A shallow, acidic surface made mostly of loops is an awkward thing to bind. Its carboxylates and exposed backbone are already well served by water, so a binder has to offer them something better while making use of the few nonpolar groups available. That was the problem at this site on a pentapeptide repeat-containing protein from a Planctomycetales bacterium.

The target sequence: MNRDEALELLRGGPGGIETWNRTRPAVPHLECAELDHAHLEHADLDRAELDGADLQGADLEDCHLAGASLQGVCLESANLREANLEKADLWGADLQRANLQGANLRGANLTGADLRQANLVGADLEGATGVNLNGAVTEP

The starting binder, a 113-residue nanobody (VHH): DVQLVESGGGLVQPGGSLRLSCAASESLLSINLLAWYRQGPGEQRELVAVITLEGETRYADSVKGRFTISRDNAKNMVYLLMSNLRPEDTAVYYCNRGARGPWGQGTQVTVSS

Computed backbone of the complex, before any changes:
Amino acid sequence: MNRDEALELLRGGPGGIETWNRTRPAVPHLECAELDHAHLEHADLDRAELDGADLQGADLEDCHLAGASLQGVCLESANLREANLEKADLWGADLQRANLQGANLRGANLTGADLRQANLVGADLEGATGVNLNGAVTEP
Amino acid sequence: DVQLVESGGGLVQPGGSLRLSCAASESLLSINLLAWYRQGPGEQRELVAVITLEGETRYADSVKGRFTISRDNAKNMVYLLMSNLRPEDTAVYYCNRGARGPWGQGTQVTVSS
């Protein structure tokens, strides 16, 4: 599956996501992908290379991003409710106003990440590094 | 809204240096991530260098040791100092605050052979 085919599936709504989850490569190469406002609920993006991707306003509820590389990614205003980001590399990520309610951030690298106005209620940050919660919402 | 306008590109010989500039229309103190991207002919846009408000940087492996990103918050400027340039560095270079569109016109860097 080449990059254009991958992006077509990821932009294809629920049917595209279903196909993606069955057929994705072991390490998707999606660096700098333009996925702003994409409907990515339940997408399996474990170990994906997403450095520099635009995911602004994307719906990533219940998605799988364990071990993903997300350096410098834009996730501003994205919905990451209940997302699995275990051990993801979020160095320098823009997470402003993102919904991370109930997200698994265990072992994630959040060094330099911007969490201002992000909703982290119920998020699991055990073992996460570089966390700066200034301006984040951590309690109801 | 912050407008970011790139400049400083040009034609350069292999091994040469250029400094790209990015002028912001508003204060950079509210912007955590600033980054340089590039897009070569027929290529996908790639992330080249990033800098946070606190001054932490990361670079693409292809440019480590040759490129330096910096920000001058007092002048509302972002810079990319490129040294030891190679023909494969030929691209349009873009400055942005993270990966969000819309993208500007960029500035062309051409490294002759």
């Amino acid at each position: 599956m080449n990059r254009d085919e991958a992006l077509e599936l990821l932009r294809g709504g629920p049917g595209g996501i279903e196909t993606w989850n069955r057929t994705r490569p072991a390490v998707p190469h999606l660096e700098c992908a333009e996925l702003d406002h994409a409907h990515l609920e339940h997408a399996d993006l474990d170990r994906a290379e997403l450095d520099g991707a635009d995911l602004q306003g994307a719906d990533l509820e219940d998605c799988h991003l364990a071990g993903a590389s997300l350096q410098g990614v834009c996730l501003e205003s994205a919905n990451l409710r209940e997302a699995n980001l275990e051990k993801a590399d979020l160095w320098g990520a823009d997470l402003q106003r993102a919904n991370l309610q109930g997200a698994n951030l265990r072992g994630a690298n959040l060094t330099g990440a911007d969490l201002r106005q992000a909703n982290l209620v119920g998020a699991d940050l055990e073992g996460a590094t570089g966390v700066n919660l200034n301006g984040a919402v951590t309690e109801p | 809204d912050v407008q970011l306008v790139e400049s400083g590109g040009g034609l350069v010989q292999p091994g040469g240096s250029l400094r790209l500039s990015c002028a912001a229309s508003e204060s950079l103190l509210s912007i955590n991530l600033l980054a340089w991207y590039r897009q070569g002919p027929g290529e996908q846009r790639e992330l080249v260098a990033v800098i946070t408000l606190e001054g932490e940087t990361r670079y693409a492996d292809s440019v480590k040791g040759r490129f330096t990103i910096s920000r001058d918050n007092a002048k509302n400027m972002v810079y990319l100092l490129m040294s030891n340039l190679r023909p494969e560095d030929t691209a349009v270079y873009y400055c942005n605050r993270g990966a969000r569109g819309p993208w500007g016109q960029g500035t062309q860097v051409t490294v002759s052979s």

Numbering runs sequentially along each chain and follows no antibody scheme. All structures and effects on binding described here were computed, and none was measured.

In the starting model, the nanobody's CDR1 lay near target G112, D114 and R116, its CDR2 side covered target W91, and CDR3 reached across target D54, C74, E76 and D94. The framework also took part, meeting target R3, C32 and E34. Each trial was built on the current lead and compared with it, beginning with this design.

Trial 1 was S30N in CDR1, where the serine's backbone hydrogen-bonded to target R116. Relative to the current lead, the replacement seemed to leave predicted complex formation about the same. The asparagine only grazed R116, so it apparently offered no advantage in this setting, and the serine stayed.

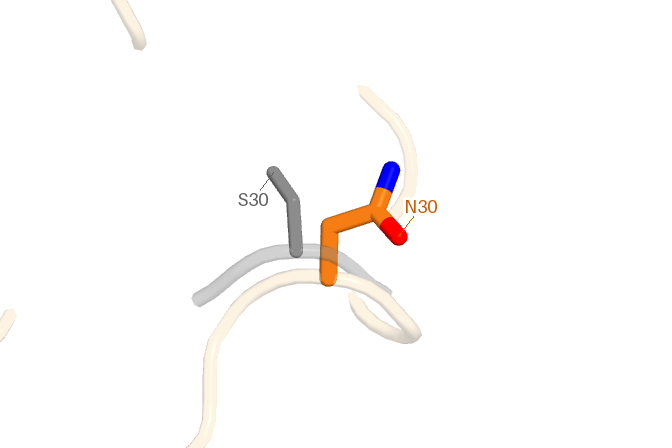
S30N with no target residue near enough to draw; in the close-ups, old side chains are gray, new ones orange and target residues blue. Each close-up shows one of several predicted models, with close polar atoms joined by dashes; the text counts only contacts that most of the models share.

Trial 2 made the replacement R100Y in CDR3. The arginine had rested against target C74 and formed salt bridges with E76 and D94. With R100Y, the binder was predicted to hold the target less firmly. The variant could not be placed reliably, but a neutral ring is presumably a poor substitute for a cation between carboxylates. It was dropped.

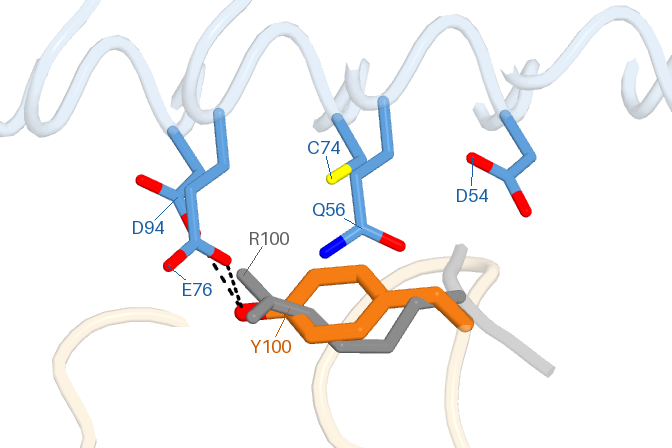
R100Y with target D54, Q56, C74, E76 and D94.

Trial 3 was E54L, at a CDR2 glutamate that only brushed target N132. The likely effect, as computed, was weaker binding. No dependable pose emerged, and so faint an original contact does not explain the loss. The glutamate was retained.

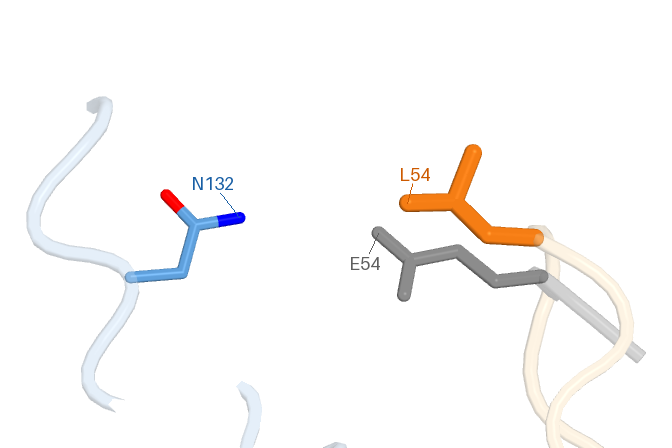
E54L beside target N132.

Trial 4 reversed a CDR2 charge with R58E. The arginine had hydrogen-bonded to target Q71, lain against Q71 and W91, and made a salt bridge with D89. Introducing R58E lowered the predicted affinity, and the lead stayed as it was. The variant's position on the target was uncertain, though a glutamate here would be expected to repel D89 and could not mimic a flat guanidinium group lying against an indole.

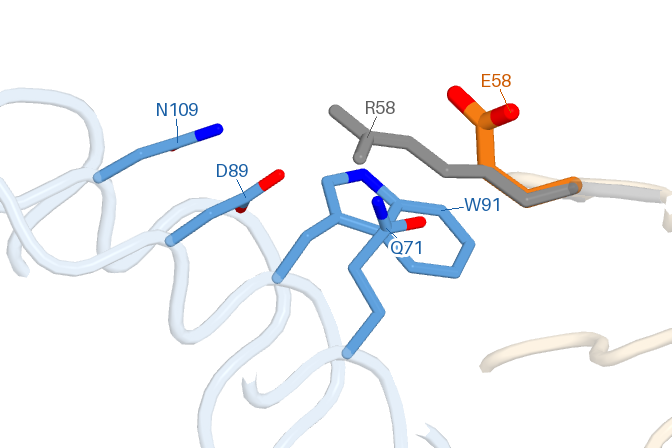
R58E, laid onto the earlier design's pose, with target Q71, D89, W91 and N109.

Trial 5 combined N32D/R100K/G101T. In CDR1, N32 had touched target D114 and hydrogen-bonded to the G112 backbone. In CDR3, R100 paired with target E76 and D94, while G101 lay at the fringe of D54. The variant was predicted to lose affinity and was set aside, with no trustworthy pose to inspect. An aspartate next to D114 could be repulsive, and lysine spans carboxylates less well than arginine, but no single replacement could be blamed.

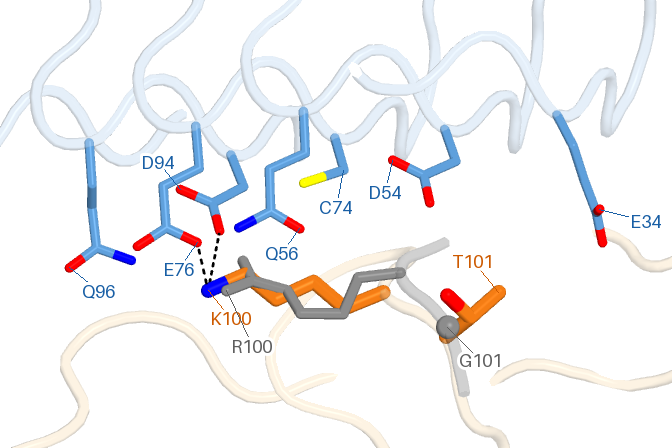
R100K/G101T with target residues including E34, D54, E76 and D94.

Trial 6 was E56Y/G98N. E56 in CDR2 had only skimmed target W91 and T111, and G98 in CDR3 had no persistent contact. In the prediction, the pair strongly favored complex formation, and it became the current lead. Y56 settled against W91 and T111. N98 hydrogen-bonded to the backbone of target G72, V73 and G92 and fitted against C74 and D94. Both made chemical sense: a ring can cover an exposed tryptophan, and a short amide can satisfy peptide groups that glycines leave accessible. This trial could not divide the credit between them.

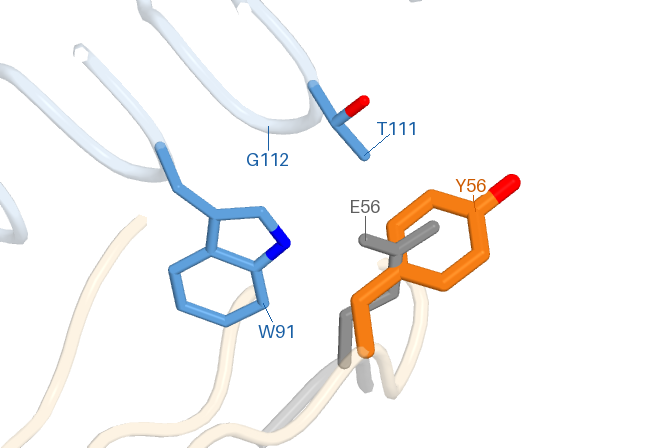
E56Y with target W91, T111 and G112.

Trial 7 changed CDR2 with Y56K/R58Q, replacing the tyrosine on target W91 and T111 and the arginine that engaged Q71, D89 and W91. The modelled binder held the target far less firmly and was not kept. Q58 preserved the Q71 hydrogen bond and the contact with W91 but had no salt bridge to D89, while K56 hardly reached W91. Binder T52 also left W91, and N32 traded its hydrogen bond to target G112 for one to D114. New contacts from binder L33 to target D94 and binder R100 to target Q56 evidently did not compensate. The missing charge pair and poorer coverage of W91 were both plausible causes.

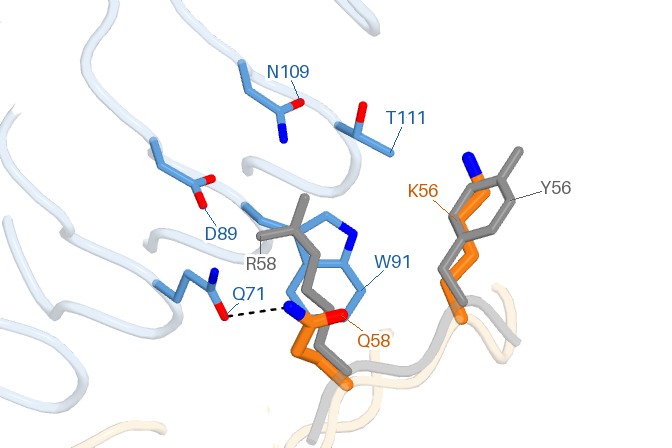
Y56K/R58Q with target Q71, D89, W91, N109 and T111.

Trial 8 was T52R/A99V. T52 in CDR2 had sat against target W91, and A99 in CDR3 against target D54. The likely effect was much weaker predicted binding, so neither was carried forward. There was no reliable model of the complex. Both replacements added bulk where a small residue already touched the target, which suggests crowding at one or both positions.

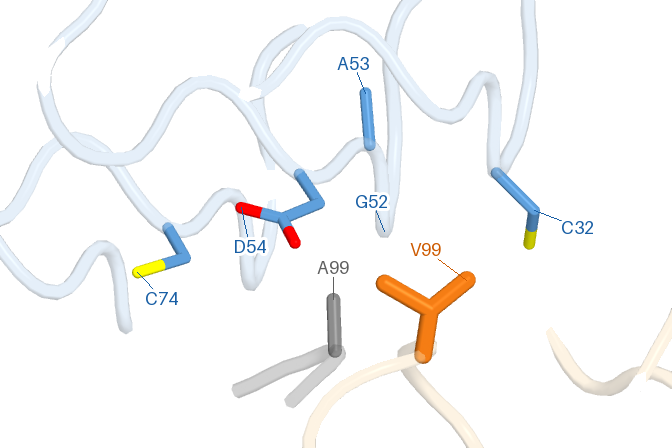
A99V with target C32, G52, A53, D54 and C74.

Trial 9 was L34M/Y56D. L34 in CDR1 had no lasting contact with the target, whereas Y56 covered W91 and T111. Introducing the pair sharply lowered the computed affinity, and the lead was unchanged. M34 likewise stayed off the target, and D56 kept only a glancing contact with W91 and T111. The backbone of binder S30 regained its hydrogen bond to target R116. Losing the aromatic contact might have contributed, although an indirect effect of M34 could not be excluded.

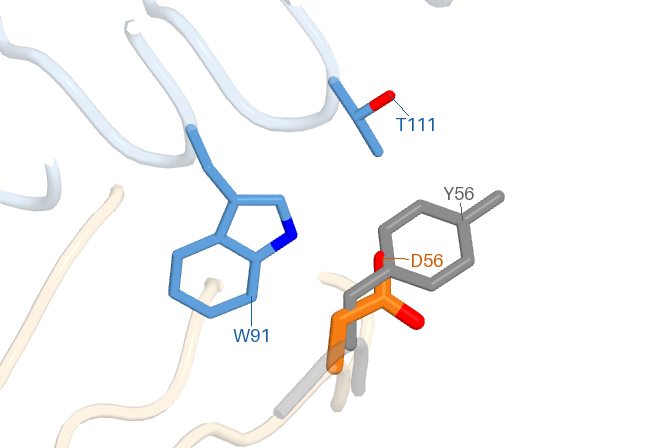
Y56D with target W91 and T111.

Trial 10 was E54P, again at the CDR2 glutamate on the edge of target N132. This variant was predicted to lose a great deal of affinity and was discarded. The proline made no steady contact. Since leucine had also fared poorly, the loop may prefer a polar residue here, with proline adding a backbone restriction, but the contacts themselves did not account for either result.

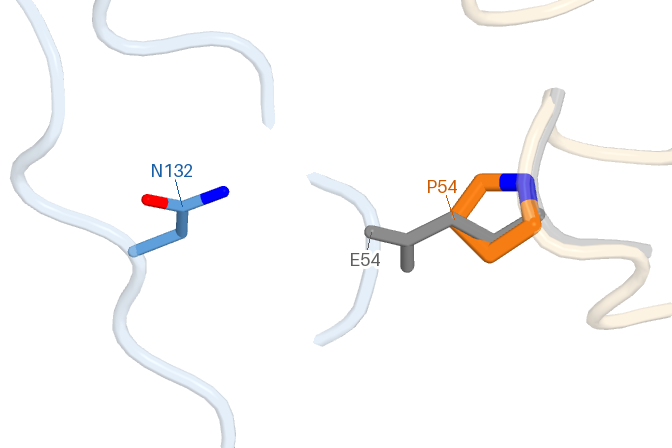
E54P beside target N132.

Trial 11 combined S30N/L34M/Y56D. In the current lead, neither S30 nor L34 held a steady target contact, and Y56 lay on target W91 and T111. The combination seemed to favor complex formation in the prediction, and it took over as the current lead. N30 hydrogen-bonded through its backbone to target R116, D56 rested against W91, and M34 remained out of contact.

Only S30N separated this variant from the much poorer one in trial 9, yet it had made little difference in trial 1. Its value therefore appeared to depend on the surrounding sequence. A small shift in how CDR1 and CDR2 sat is one possibility, though the contacts hardly explained so large a swing. The result also showed that position 56 did not have to be aromatic.

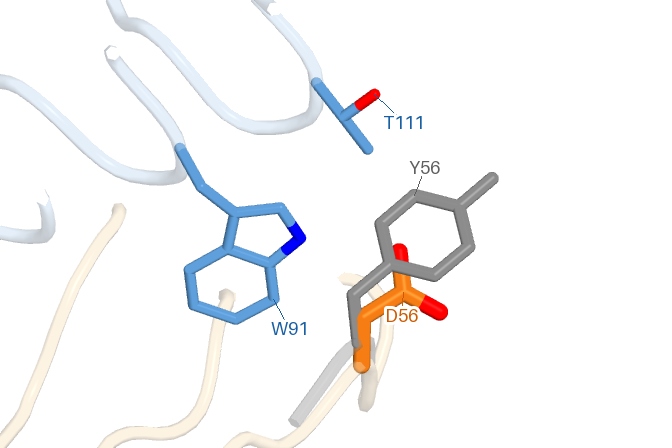
Y56D with target W91 and T111.

Trial 12 was G101K, at the CDR3 glycine that lay just within reach of target D54. With this replacement, the binder was predicted to hold the target far more firmly, and the variant became the current lead. K101 formed salt bridges with target E34, D36 and D54. As the only change, it could take the credit. The likely reason was that a long, flexible side chain delivered positive charge to an acidic cluster that glycine had no means of engaging.

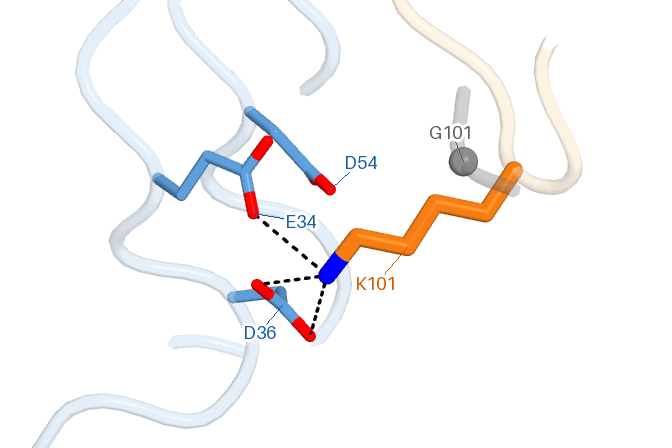
G101K with target E34, D36 and D54.

Trial 13 was N30Y/R100I. In the current lead, N30 hydrogen-bonded to target R116 through both backbone and side chain, and R100 paired with target E76 and D94. The expected effect was weaker binding, and the pair was not adopted. Y30 only grazed R116, I100 made marginal contact with target Q56, C74 and E76, and binder K101 lost its bridge to D54. Both replacements removed polar interactions, so either could have been responsible.

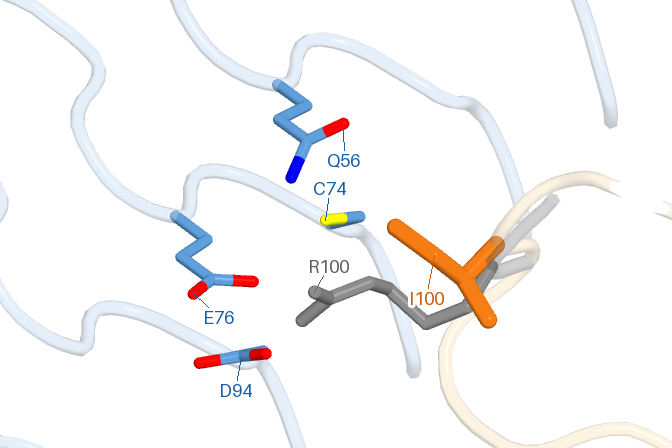
R100I with target Q56, C74, E76 and D94.

Trial 14 combined N30H/T52I/K101V, changing the hydrogen-bond partner of target R116, a threonine against W91, and the lysine among E34, D36 and D54. Introducing them lowered the predicted affinity, leaving the lead in place. H30 scarcely met R116. I52 still lay against W91, but binder D56 no longer did, and V101 merely brushed D54. Given trial 12, the lost lysine was a natural suspect, though it was not tested alone here.

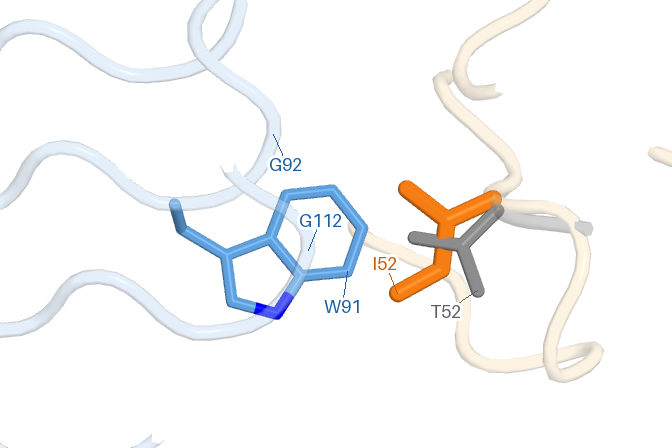
T52I with target W91, G92 and G112.

Trial 15 was T57P, at a CDR2 residue only lightly touching target W91. The variant was expected to lose affinity and was not retained. P57 had no stable contact, neighboring D56 came off W91, and framework R45 lost its contact with target C32. Proline removes a backbone NH and restricts the chain, so it may have disturbed the strand that presents D56 and R58.

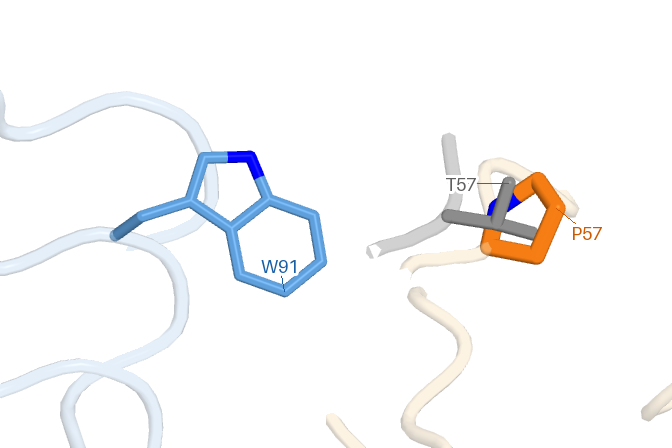
T57P beside target W91.

Trial 16 was N32T/N98S. N32 had rested on target D114, while N98 bonded to the G72, V73 and G92 backbone and touched C74 and D94. Relative to the current lead, the pair seemed to strongly disfavor modelled complex formation, and it was dropped. T32 kept its contact with D114 and added a hydrogen bond, but S98 retained only the contact with C74. Binder K101 lay against E34 but lost its D54 bridge, and R45 left C32. Serine was probably too short to reproduce the amide's backbone bonds, although T32 could also have contributed.

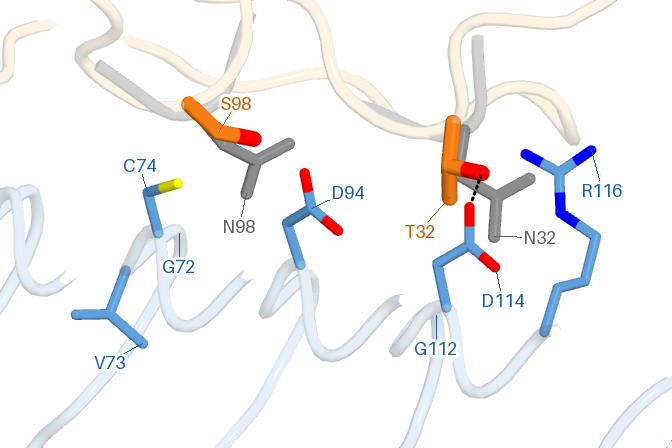
N32T/N98S with target residues including G72, V73, C74, D114 and R116.

Trial 17 was D56E/R58I in CDR2, where D56 touched target W91 and R58 engaged Q71, D89 and W91. The binder was computed to hold the target much less firmly, so the lead stood. I58 still lay against W91 but offered nothing to Q71 or D89, and E56 only skimmed W91 and T111. Farther away, contacts from binder R45, L47 and K101 to target C32, D51 and D54, respectively, disappeared. Together with trials 4 and 7, this suggested that position 58 needed the arginine's charge as well as its contact with the ring.

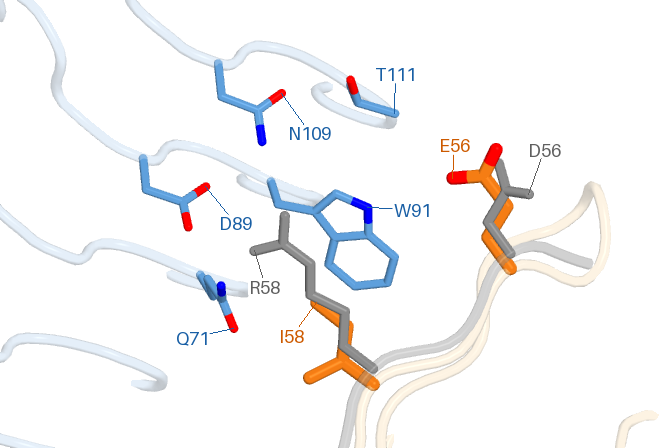
D56E/R58I with target Q71, D89, W91, N109 and T111.

Trial 18 was N30K/A99P, replacing the asparagine bonded to target R116 and the alanine against target D54. The likely effect was far weaker predicted binding, and the variant was not kept. No convincing pose was found. Lysine could repel R116, and proline could distort CDR3 between N98 and R100, but the two effects could not be separated.

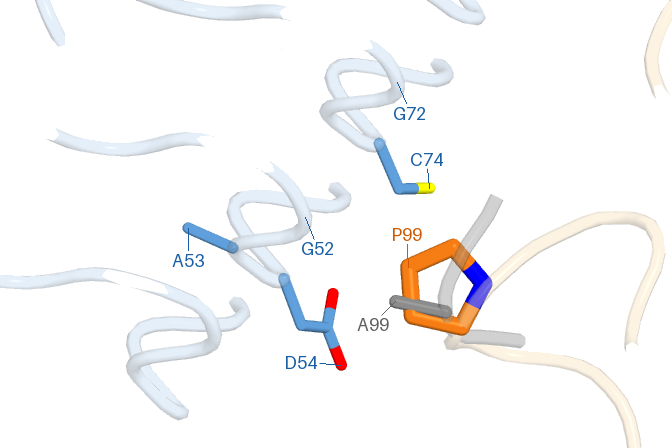
A99P with target G52, A53, D54, G72 and C74.

The best design overall was the one from trial 12, which differed from the start by S30N/L34M/E56D/G98N/G101K. It was predicted to bind far better than the starting nanobody, with a confidently modelled interface.

Its sequence: DVQLVESGGGLVQPGGSLRLSCAASESLLNINLMAWYRQGPGEQRELVAVITLEGDTRYADSVKGRFTISRDNAKNMVYLLMSNLRPEDTAVYYCNRNARKPWGQGTQVTVSS

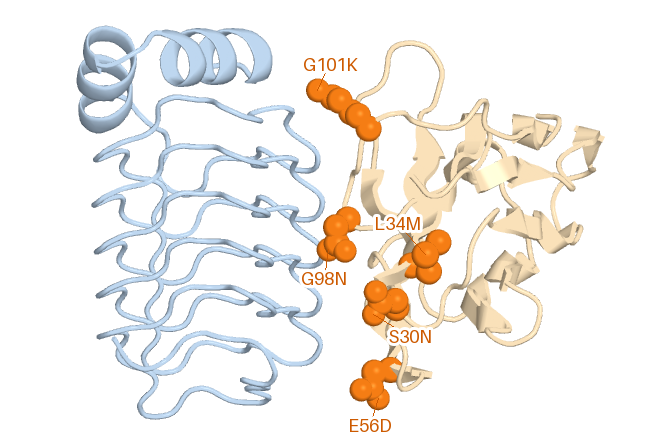
The whole final complex, with the target pale blue, the binder pale orange and the side chains that differ from the start shown as orange spheres.

For this target, the predictions favored long cations aimed at the acidic patches: binder R58 at target D89 and W91, R100 at E76 and D94, and K101 at E34, D36 and D54. They also favored an amide at binder position 98 for the exposed backbone of target G72, V73 and G92, with a small alanine beside it at 99. Asparagine at binder position 30 suited target R116, though only in the right sequence context. Binder V50, T52 and D56 helped R58 surround target W91, and position 56 accommodated tyrosine or aspartate depending on the other replacements. Framework Y37, Q44, R45 and L47 completed the modelled interface, but were never varied.

The predictions argued against removing or reversing those positive charges, shortening N98, adding bulk at 52 and 99 together, and putting proline into CDR2. Even the peripheral E54 was better left alone. Several of these preferences came from combined replacements, so the firmest guidance was what single changes supported: keep R58 and R100, and place a lysine at 101.